Scientist: The target is phospholipase D from Pseudomonadota, possibly only one domain of it, and the binder is a 70-residue minibinder. Here are the two sequences.
Target: MSRIRIVSLAVALAISPACQAAPGVQVGFSPEGSARALVLKVIGEARHSIQILAYAFQAQDIMDALVEAKRRGAEVRVVVDKDRNTGKASRAAMDFVTRNGVELRTNDRFHLHHDKTIIVDGVTVQTGSFNFAPSAETKNSENVVVIRDMPEVAAQYRAHWQSRWDGGVPYRGR
Starting design: MFNWRRRRATPEDMKEAHEFAMEALKLLEEGGDPDKIMVLFEQVGDITDVMSDDDVARLLELIARELSGQ

This is the structural model for those sequences.
Amino acid sequence: MSRIRIVSLAVALAISPACQAAPGVQVGFSPEGSARALVLKVIGEARHSIQILAYAFQAQDIMDALVEAKRRGAEVRVVVDKDRNTGKASRAAMDFVTRNGVELRTNDRFHLHHDKTIIVDGVTVQTGSFNFAPSAETKNSENVVVIRDMPEVAAQYRAHWQSRWDGGVPYRGR
Amino acid sequence: MFNWRRRRATPEDMKEAHEFAMEALKLLEEGGDPDKIMVLFEQVGDITDVMSDDDVARLLELIARELSGQ
Repeated sequence: MSRIRIVSLAVALAISPACQAAPGVQVGFSPEGSARALVLKVIGEARHSIQILAYAFQAQDIMDALVEAKRRGAEVRVVVDKDRNTGKASRAAMDFVTRNGVELRTNDRFHLHHDKTIIVDGVTVQTGSFNFAPSAETKNSENVVVIRDMPEVAAQYRAHWQSRWDGGVPYRGR
Repeated sequence: MFNWRRRRATPEDMKEAHEFAMEALKLLEEGGDPDKIMVLFEQVGDITDVMSDDDVARLLELIARELSGQ
């Protein structure tokens, strides 16, 4: 009699909300440093997937974080603005991540591919003004918002990302 | 890992920044797409953000000479 009740309670506790992440909103700012820290933290937390929409794509610390996420076994896919990323710094960043197994496309279907968005594990979205470039880290006034553990919001961003990915051209690094 | 300060522009940095600036000014003169002009100037900024003030001044002098036909 008591053994059946104990097992039933243990199963219920094993299925309980402890397996569920809580939703939340975090913010960060530049040049004070909290935006950069939050961007790197969100990438560092990825376990399964990262999708990125980018304008300028250059910052080495962010590129290192993306390659490390790939090394951990996450799928990493990036769409960048074509014309904004023709300089040596951008090409070096794109070559580096693609050489290390990140999938990258360029998109020129709009006047500007101006999004600055990271989608992590299908449930977390980072967005705001922060280009993935050194000026956004230390010089510009920037804001970053992270919307954590909100799969309905993340799904809308993922559909938006998918439409830009589908219109992109694969980048061939050197 | 942090690249906050560059002490000296390479000849390649100067060439790249000059080329973006001249392309942007050409499009501006032609009445070209404002968004494309802005994108080119932003790429100048990517390079000058890591230059010393002296190297930025040298770049501006090179641009000015080219615009005046020197």
How does the starting design sit?

Colleague: It lays its first two helices across the target, with a loop residue, W4, touching the target's T138. The structures, like every effect on binding quoted here, come out of a prediction model; no laboratory test stands behind them.

On helix 1, the binder's E12 and E16 both meet the target's K88, E12 through a salt bridge and E16 through a hydrogen bond to the K88 backbone. F20 rests on G87. On helix 2, M38 covers L112 and V39 lies against D83 and R84. E42 hydrogen-bonds to Y55 and pairs with R84. Q43 hydrogen-bonds to T86 and to the backbone of D83, T86 and G87. D46 reaches Q58 and R84, and D49 lies against K139. This design is the first reference.

Scientist: The first candidate carries F2Y/L25F/D49F/S68A. Position 2 is in the opening loop, 25 in helix 1, 49 in helix 2 and 68 in helix 3. How does it fare?

Colleague: It is a much poorer predicted binder, and the reference stays. The model finds no placement it trusts, so there are no new contacts to read. Of the four original residues, only D49 touches the target, at K139. The contacts can't say which substitution does the damage.

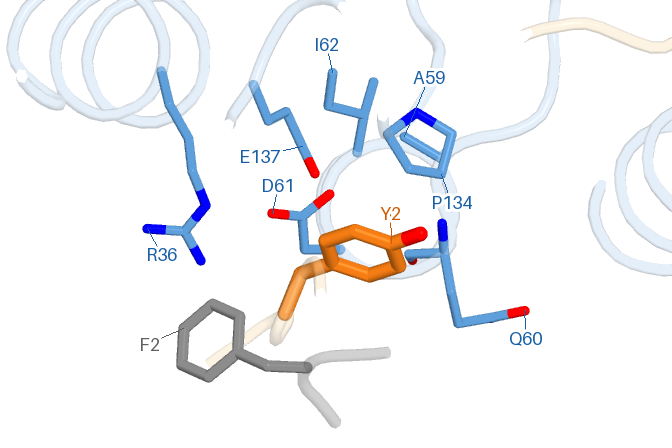
Close-up of F2Y, with the variant laid onto the earlier design's pose: the old side chain is gray, the new one orange, and the target's residues, among them R36, D61 and P134, are blue. Each close-up shows one of several predicted models, with close polar atoms joined by dashes; the text goes by what most predictions agree on, which may be fewer bonds.

Scientist: Next is I47V/V50F, two substitutions in helix 2, made on the starting design. What happens?

Colleague: This candidate is a better predicted binder and becomes the reference. V50 touches nothing on the target, whereas F50 lies against P134 and K139. Position 47 makes no steady contact before or after. W4 loses its touch on T138. A likely reason for the gain is that the larger, nonpolar phenylalanine covers surface that valine leaves open, though I47V comes along and isn't tested alone.

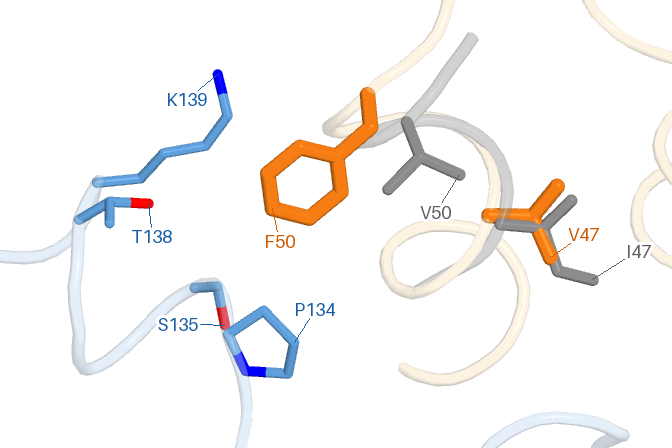
Close-up of V50F and I47V, with the target's P134, S135, T138 and K139.

Scientist: Now E16M/F20W, both on helix 1. Where does that leave the candidate?

Colleague: Binding is predicted to diminish greatly, so the reference is kept. In the reference, E16 hydrogen-bonds to the K88 backbone and F20 sits on G87; the candidate gives no dependable pose to compare. Methionine can't replace glutamate's charge or hydrogen bonding beside a lysine, which may contribute, but the two substitutions can't be separated.

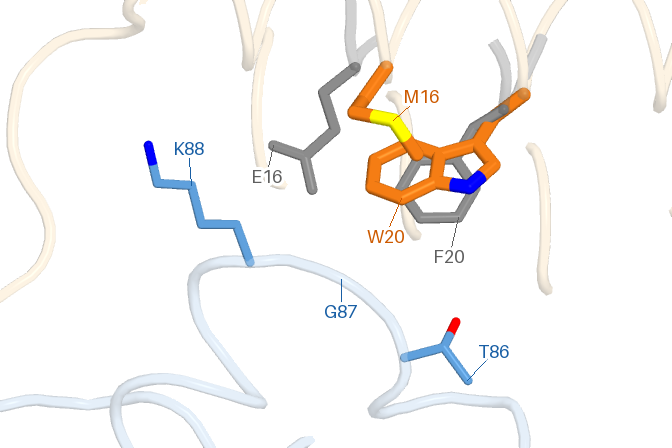
Close-up of F20W and E16M, with the target's T86, G87 and K88.

Scientist: The next candidate has F2Y by itself, in the opening loop. Does it change anything?

Colleague: It comes out about level with the reference, which stays in place. F2 has no steady partner, while Y2 lies on the target's P31. Around it, W4 moves onto K139, D49 forms a salt bridge with K139, and E12 keeps its salt bridge to K88 but no longer lies against it. The small gains and losses may roughly cancel.

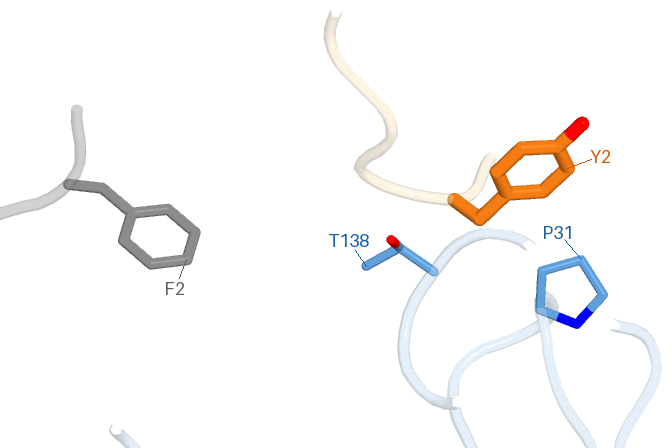
Close-up of F2Y, with the old binder laid onto the new pose and the target's P31 and T138 drawn.

Scientist: What about E12L/D33S/D35N/F50W? Position 12 is on helix 1, 33 in the loop between helices, and 35 and 50 on helix 2.

Colleague: That is a far poorer predicted binder; the reference holds. The model can't position it with any confidence. In the reference, E12 pairs with K88, D35 hydrogen-bonds to H111, and F50 covers P134 and K139, while D33 touches nothing. Leucine gives up the negative charge facing K88, a plausible cost, but blame can't be divided among four substitutions.

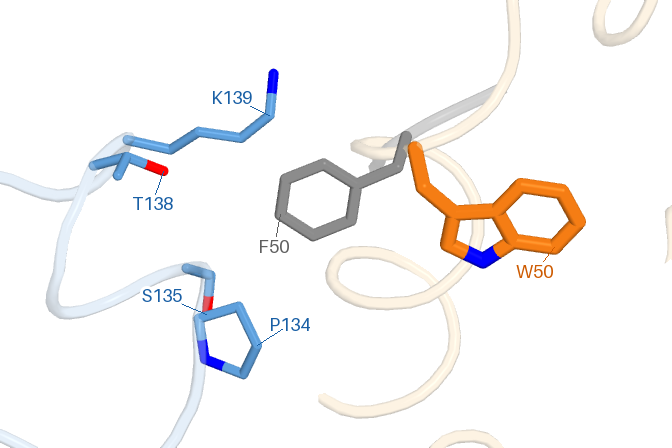
Close-up of F50W, with the variant laid onto the earlier design's pose and the target's P134, S135, T138 and K139 drawn.

Scientist: And E16M/F50M, one substitution on each of the two contacting helices?

Colleague: Predicted binding drops sharply, and the reference is unchanged. Once more no reliable pose emerges. The residues replaced are E16, with its hydrogen bond to the K88 backbone, and F50, on P134 and K139. Methionine is nonpolar but not aromatic, so it may be a weak stand-in for both, though the pair hides which loss matters more.

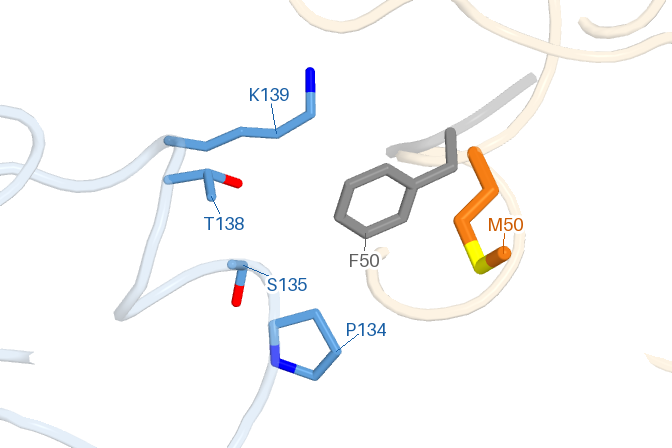
Close-up of F50M, with the variant laid onto the earlier design's pose and the target's P134, S135, T138 and K139 drawn.

Scientist: Then a single substitution on helix 1, E12Q. How does it compare?

Colleague: It is a poorer predicted binder, so E12 stays in the reference. The salt bridge to K88 disappears, and Q12 only grazes that lysine. Glutamine is close to glutamate in size but has no charge, so the missing attraction to a positive lysine is the likely reason. Here the substitution stands alone, so the effect belongs to position 12.

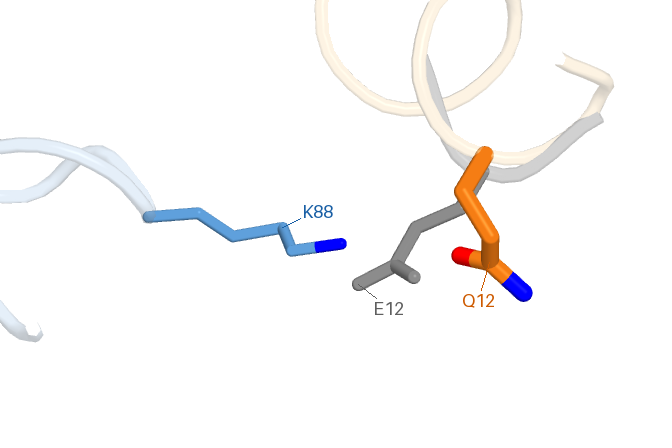
Close-up of E12Q, with the target's K88.

Scientist: Q43Y/D49Y puts two tyrosines on helix 2. What is the prediction?

Colleague: Binding is predicted to diminish greatly, and the reference remains. Q43 makes a cluster of hydrogen bonds to D83, T86 and G87, and D49 bonds to K139 through its own backbone. The candidate has no trustworthy pose. Tyrosine is bulkier than glutamine and lacks its amide, so it may not keep that cluster, but D49Y could share the blame.

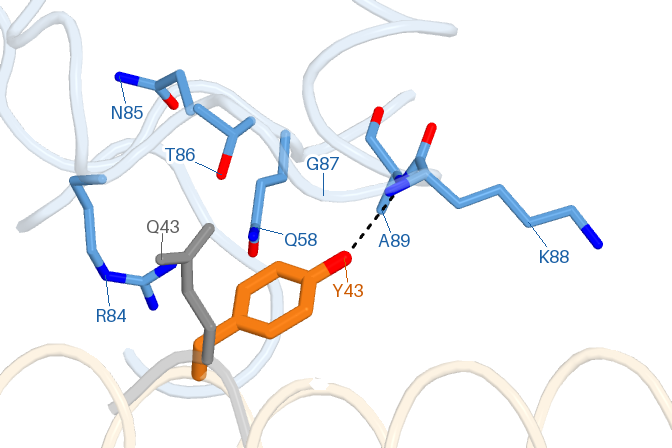
Close-up of Q43Y, with target residues including R84, T86 and G87.

Scientist: Next, E12R/E16P on helix 1 together with E42A/Q43R on helix 2?

Colleague: A much poorer predicted binder, with the reference untouched. All four original residues touch the target: E12 and E16 at K88, E42 at Y55 and R84, Q43 around D83 to G87. No credible pose replaces them. Arginine at 12 would set a positive charge near the positive K88, a probable handicap, though one among four changes.

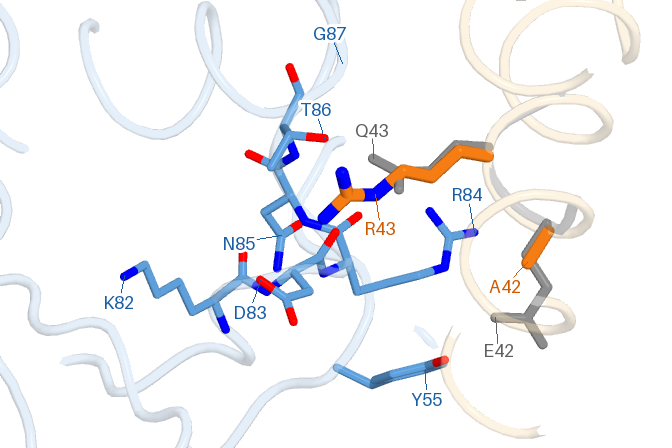
Close-up of Q43R and E42A, with the variant laid onto the earlier design's pose and target residues including Y55, D83, R84 and G87 drawn.

Scientist: Now D49F/F50G at the end of helix 2, with S68A/G69R in helix 3?

Colleague: It is predicted to bind far less well, so the reference carries on. This time there is a pose to read. F49 gains contact with P134, S135 and K139, but D49's backbone hydrogen bond to K139 goes, and G50 touches nothing where F50 covered P134 and K139. Positions 68 and 69 stay clear of the target throughout. Glycine has no side chain to cover the surface, which may explain part of the drop, but not clearly all of it.

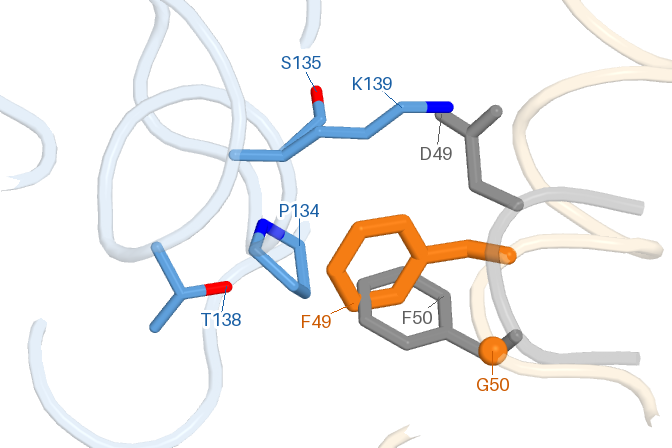
Close-up of D49F and F50G, with the target's P134, S135, T138 and K139.

Scientist: The next candidate is E12L/F50L, with leucine on both helices. Where does it land?

Colleague: It is a poorer predicted binder, and the reference stays. L12 loses K88, and L50 loses both P134 and K139. D49 picks up a salt bridge with K139, which doesn't make up for it. Leucine has no charge for the lysine and no aromatic ring for the proline, so both positions may suffer; the pair doesn't show how much each costs.

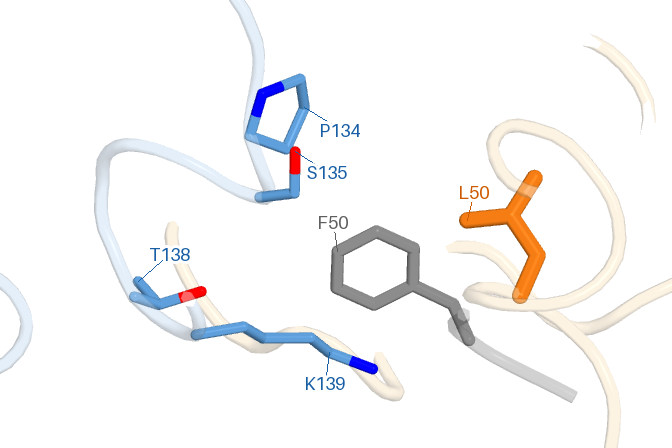
Close-up of F50L, with the target's P134, S135, T138 and K139.

Scientist: And W4Y/K15R/D35H/S52E? Positions 4 and 52 are in loops, 15 is on helix 1 and 35 on helix 2.

Colleague: This one is a better predicted binder, and all four substitutions pass into the reference. W4 has no steady contact in the old reference; Y4 rests on P134 and E137 and hydrogen-bonds to E137. H35 keeps the contact and hydrogen bond that D35 has with H111. F2 now reaches R36 and D61. R15 and E52 touch nothing. Tyrosine's mix of ring and hydroxyl may suit a proline beside a glutamate, but the gain belongs to the group.

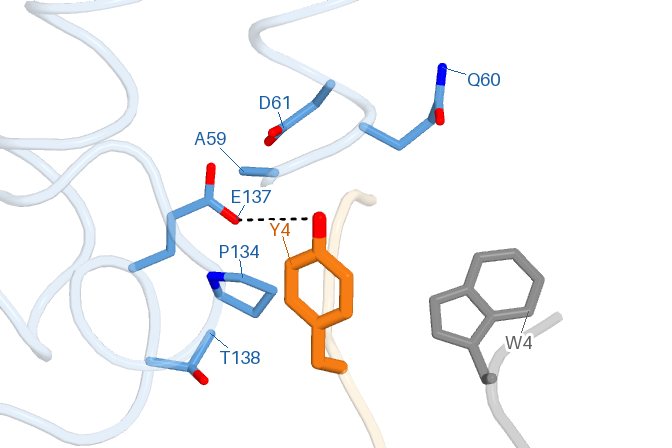
Close-up of W4Y, with the old binder laid onto the new pose and target residues including D61, P134, E137 and T138 drawn.

Scientist: On that new reference, what does Y4R/E42D do?

Colleague: Predicted binding diminishes, and the reference is kept. R4 still lies on P134 but loses E137 altogether, despite its opposite charge. D42 keeps the hydrogen bond to Y55 and the salt bridge to R84, yet no longer rests on Y55. F2 also leaves R36. Aspartate is shorter than glutamate, which may account for the lost Y55 contact; the share due to each substitution is open.

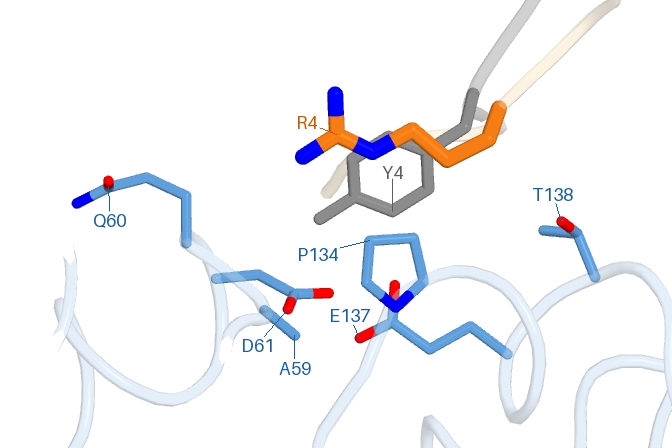
Close-up of Y4R, with target residues including D61, P134, E137 and T138.

Scientist: Y4F/K36I next, the second of these being near the start of helix 2?

Colleague: It is a far poorer predicted binder, so Y4 and K36 remain. F4 drops P134 and E137 for T138 and K139. F2 shifts from R36 and D61 to P31 and E32. I36 settles against D83, which K36 scarcely meets. Phenylalanine lacks the hydroxyl that tyrosine has for hydrogen bonding, and that may matter here, but K36I is an equally possible culprit.

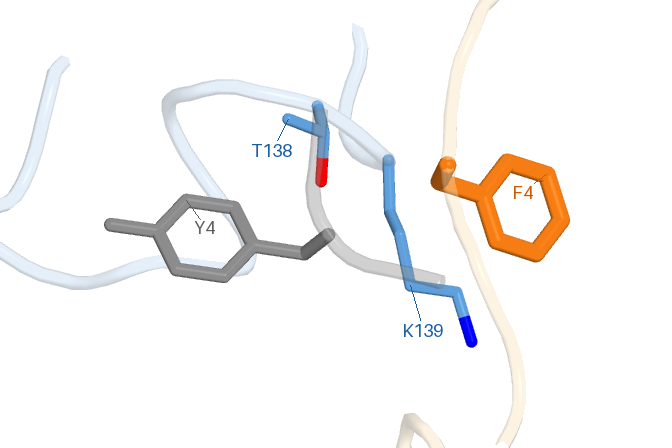
Close-up of Y4F, with the old binder laid onto the new pose and the target's T138 and K139 drawn.

Scientist: F2Y alone again, now on the updated reference?

Colleague: There is next to no predicted difference, and the reference stands. Y2 keeps D61 but leaves R36, and Y4 loses its hydrogen bond to E137. Both residues are aromatic and similar in size, which may be why the swap matters so little.

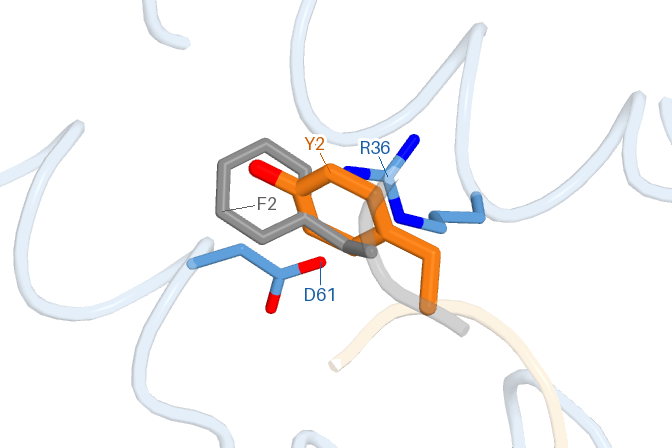
Close-up of F2Y, with the target's R36 and D61.

Scientist: D49F on its own, in helix 2?

Colleague: The substitution is predicted to boost binding, and F49 enters the reference. D49 contributes only a backbone hydrogen bond to K139, which is lost. F49 instead lies across P134, S135 and K139. F2 trades D61 for T138, and F50 keeps P134 but leaves K139. The broad nonpolar ring probably covers this patch better than a small charged side chain.

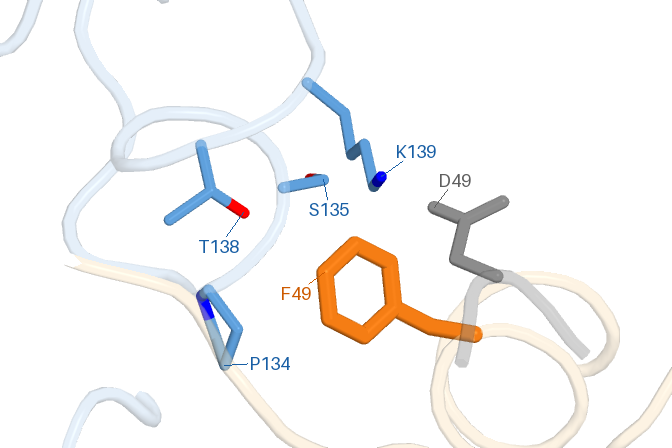
Close-up of D49F, with the target's P134, S135, T138 and K139.

Scientist: What about F20N on helix 1?

Colleague: A much poorer predicted binder; F20 stays. N20 has no steady contact, so G87 is uncovered. The loss spreads to Q43, which gives up its hydrogen bonds to the backbone of T86 and G87 and its contact with R84. Asparagine is smaller and polar, so it probably can't fill the phenylalanine's place. As a lone substitution, this one ties the effect to position 20.

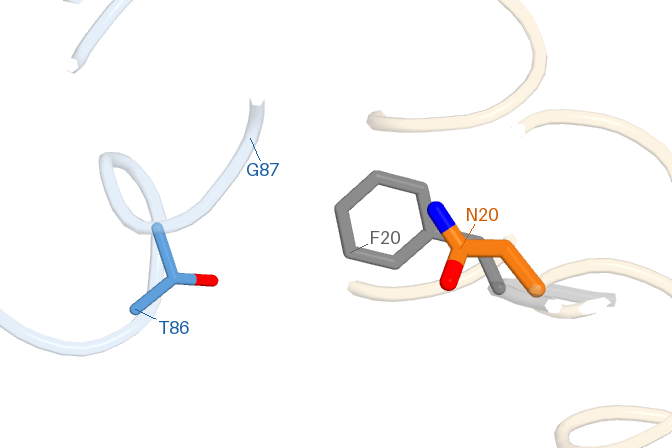
Close-up of F20N, with the target's T86 and G87.

Scientist: And F2M/F20M/F49L/F50Y, which replaces four phenylalanines?

Colleague: Predicted binding falls steeply, and the reference is retained. Its four phenylalanines touch R36 and T138 (F2), G87 (F20), P134, S135 and K139 (F49), and P134 (F50). The candidate has no pose worth reading. Three of the four substitutions give up an aromatic ring, a likely weakness, but the effects can't be told apart.

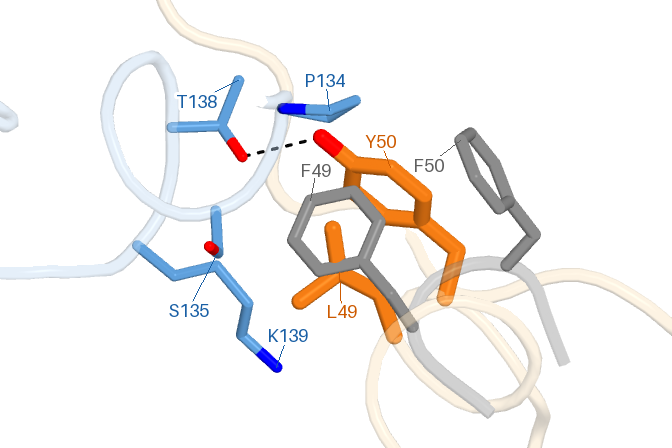
Close-up of F49L and F50Y, with the target's P134, S135, T138 and K139.

Scientist: Which design is the overall best, then, and what does it carry?

Colleague: The reference that includes D49F. Against the starting design it has W4Y, K15R, D35H, I47V, D49F, V50F and S52E, and it is a far better predicted binder, with a confidently modelled interface.
Final design: MFNYRRRRATPEDMREAHEFAMEALKLLEEGGDPHKIMVLFEQVGDVTFFMEDDDVARLLELIARELSGQ

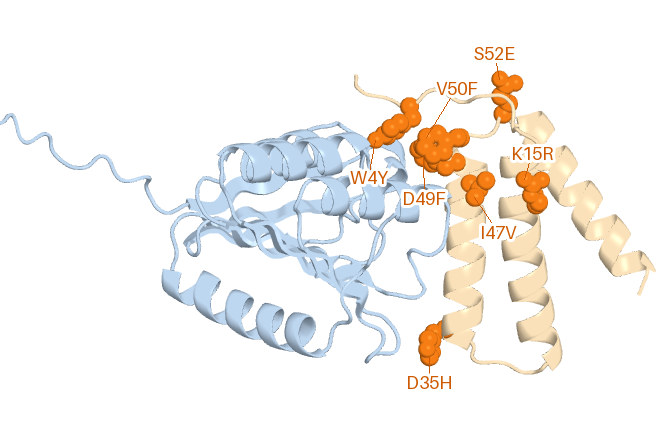
The whole final complex, with the target in pale blue, the binder in pale orange, and the side chains that differ from the start as orange spheres.

Scientist: So what does this target want from a binder?

Colleague: The predictions favor matching three areas. At the target's K88, they favor a negative side chain at binder position 12: removing only the charge costs predicted binding. Glutamate at 16 looks worth keeping too, though its replacements were never tried alone.

Around D83 to G87, they favor phenylalanine at 20, the clearest single requirement, with Q43 hydrogen-bonding beside it and E42 paired with R84. Changes at 42 and 43 appear only in poorer combinations, so those two are sensible to keep rather than proven essential.

Around P134 to K139, they favor aromatic cover: phenylalanine at 49, supported by a lone substitution, and phenylalanine at 50, where every replacement tried sits in a poorer combination. Tyrosine at 4 fits beside P134 and E137, again with shared credit. Position 2 accepts phenylalanine or tyrosine about equally.

What the predictions advise against is a neutral side chain at 12, a small polar one at 20, and, more tentatively, giving up the aromatic rings at 49 and 50. Whether any of these designs really binds is still unknown.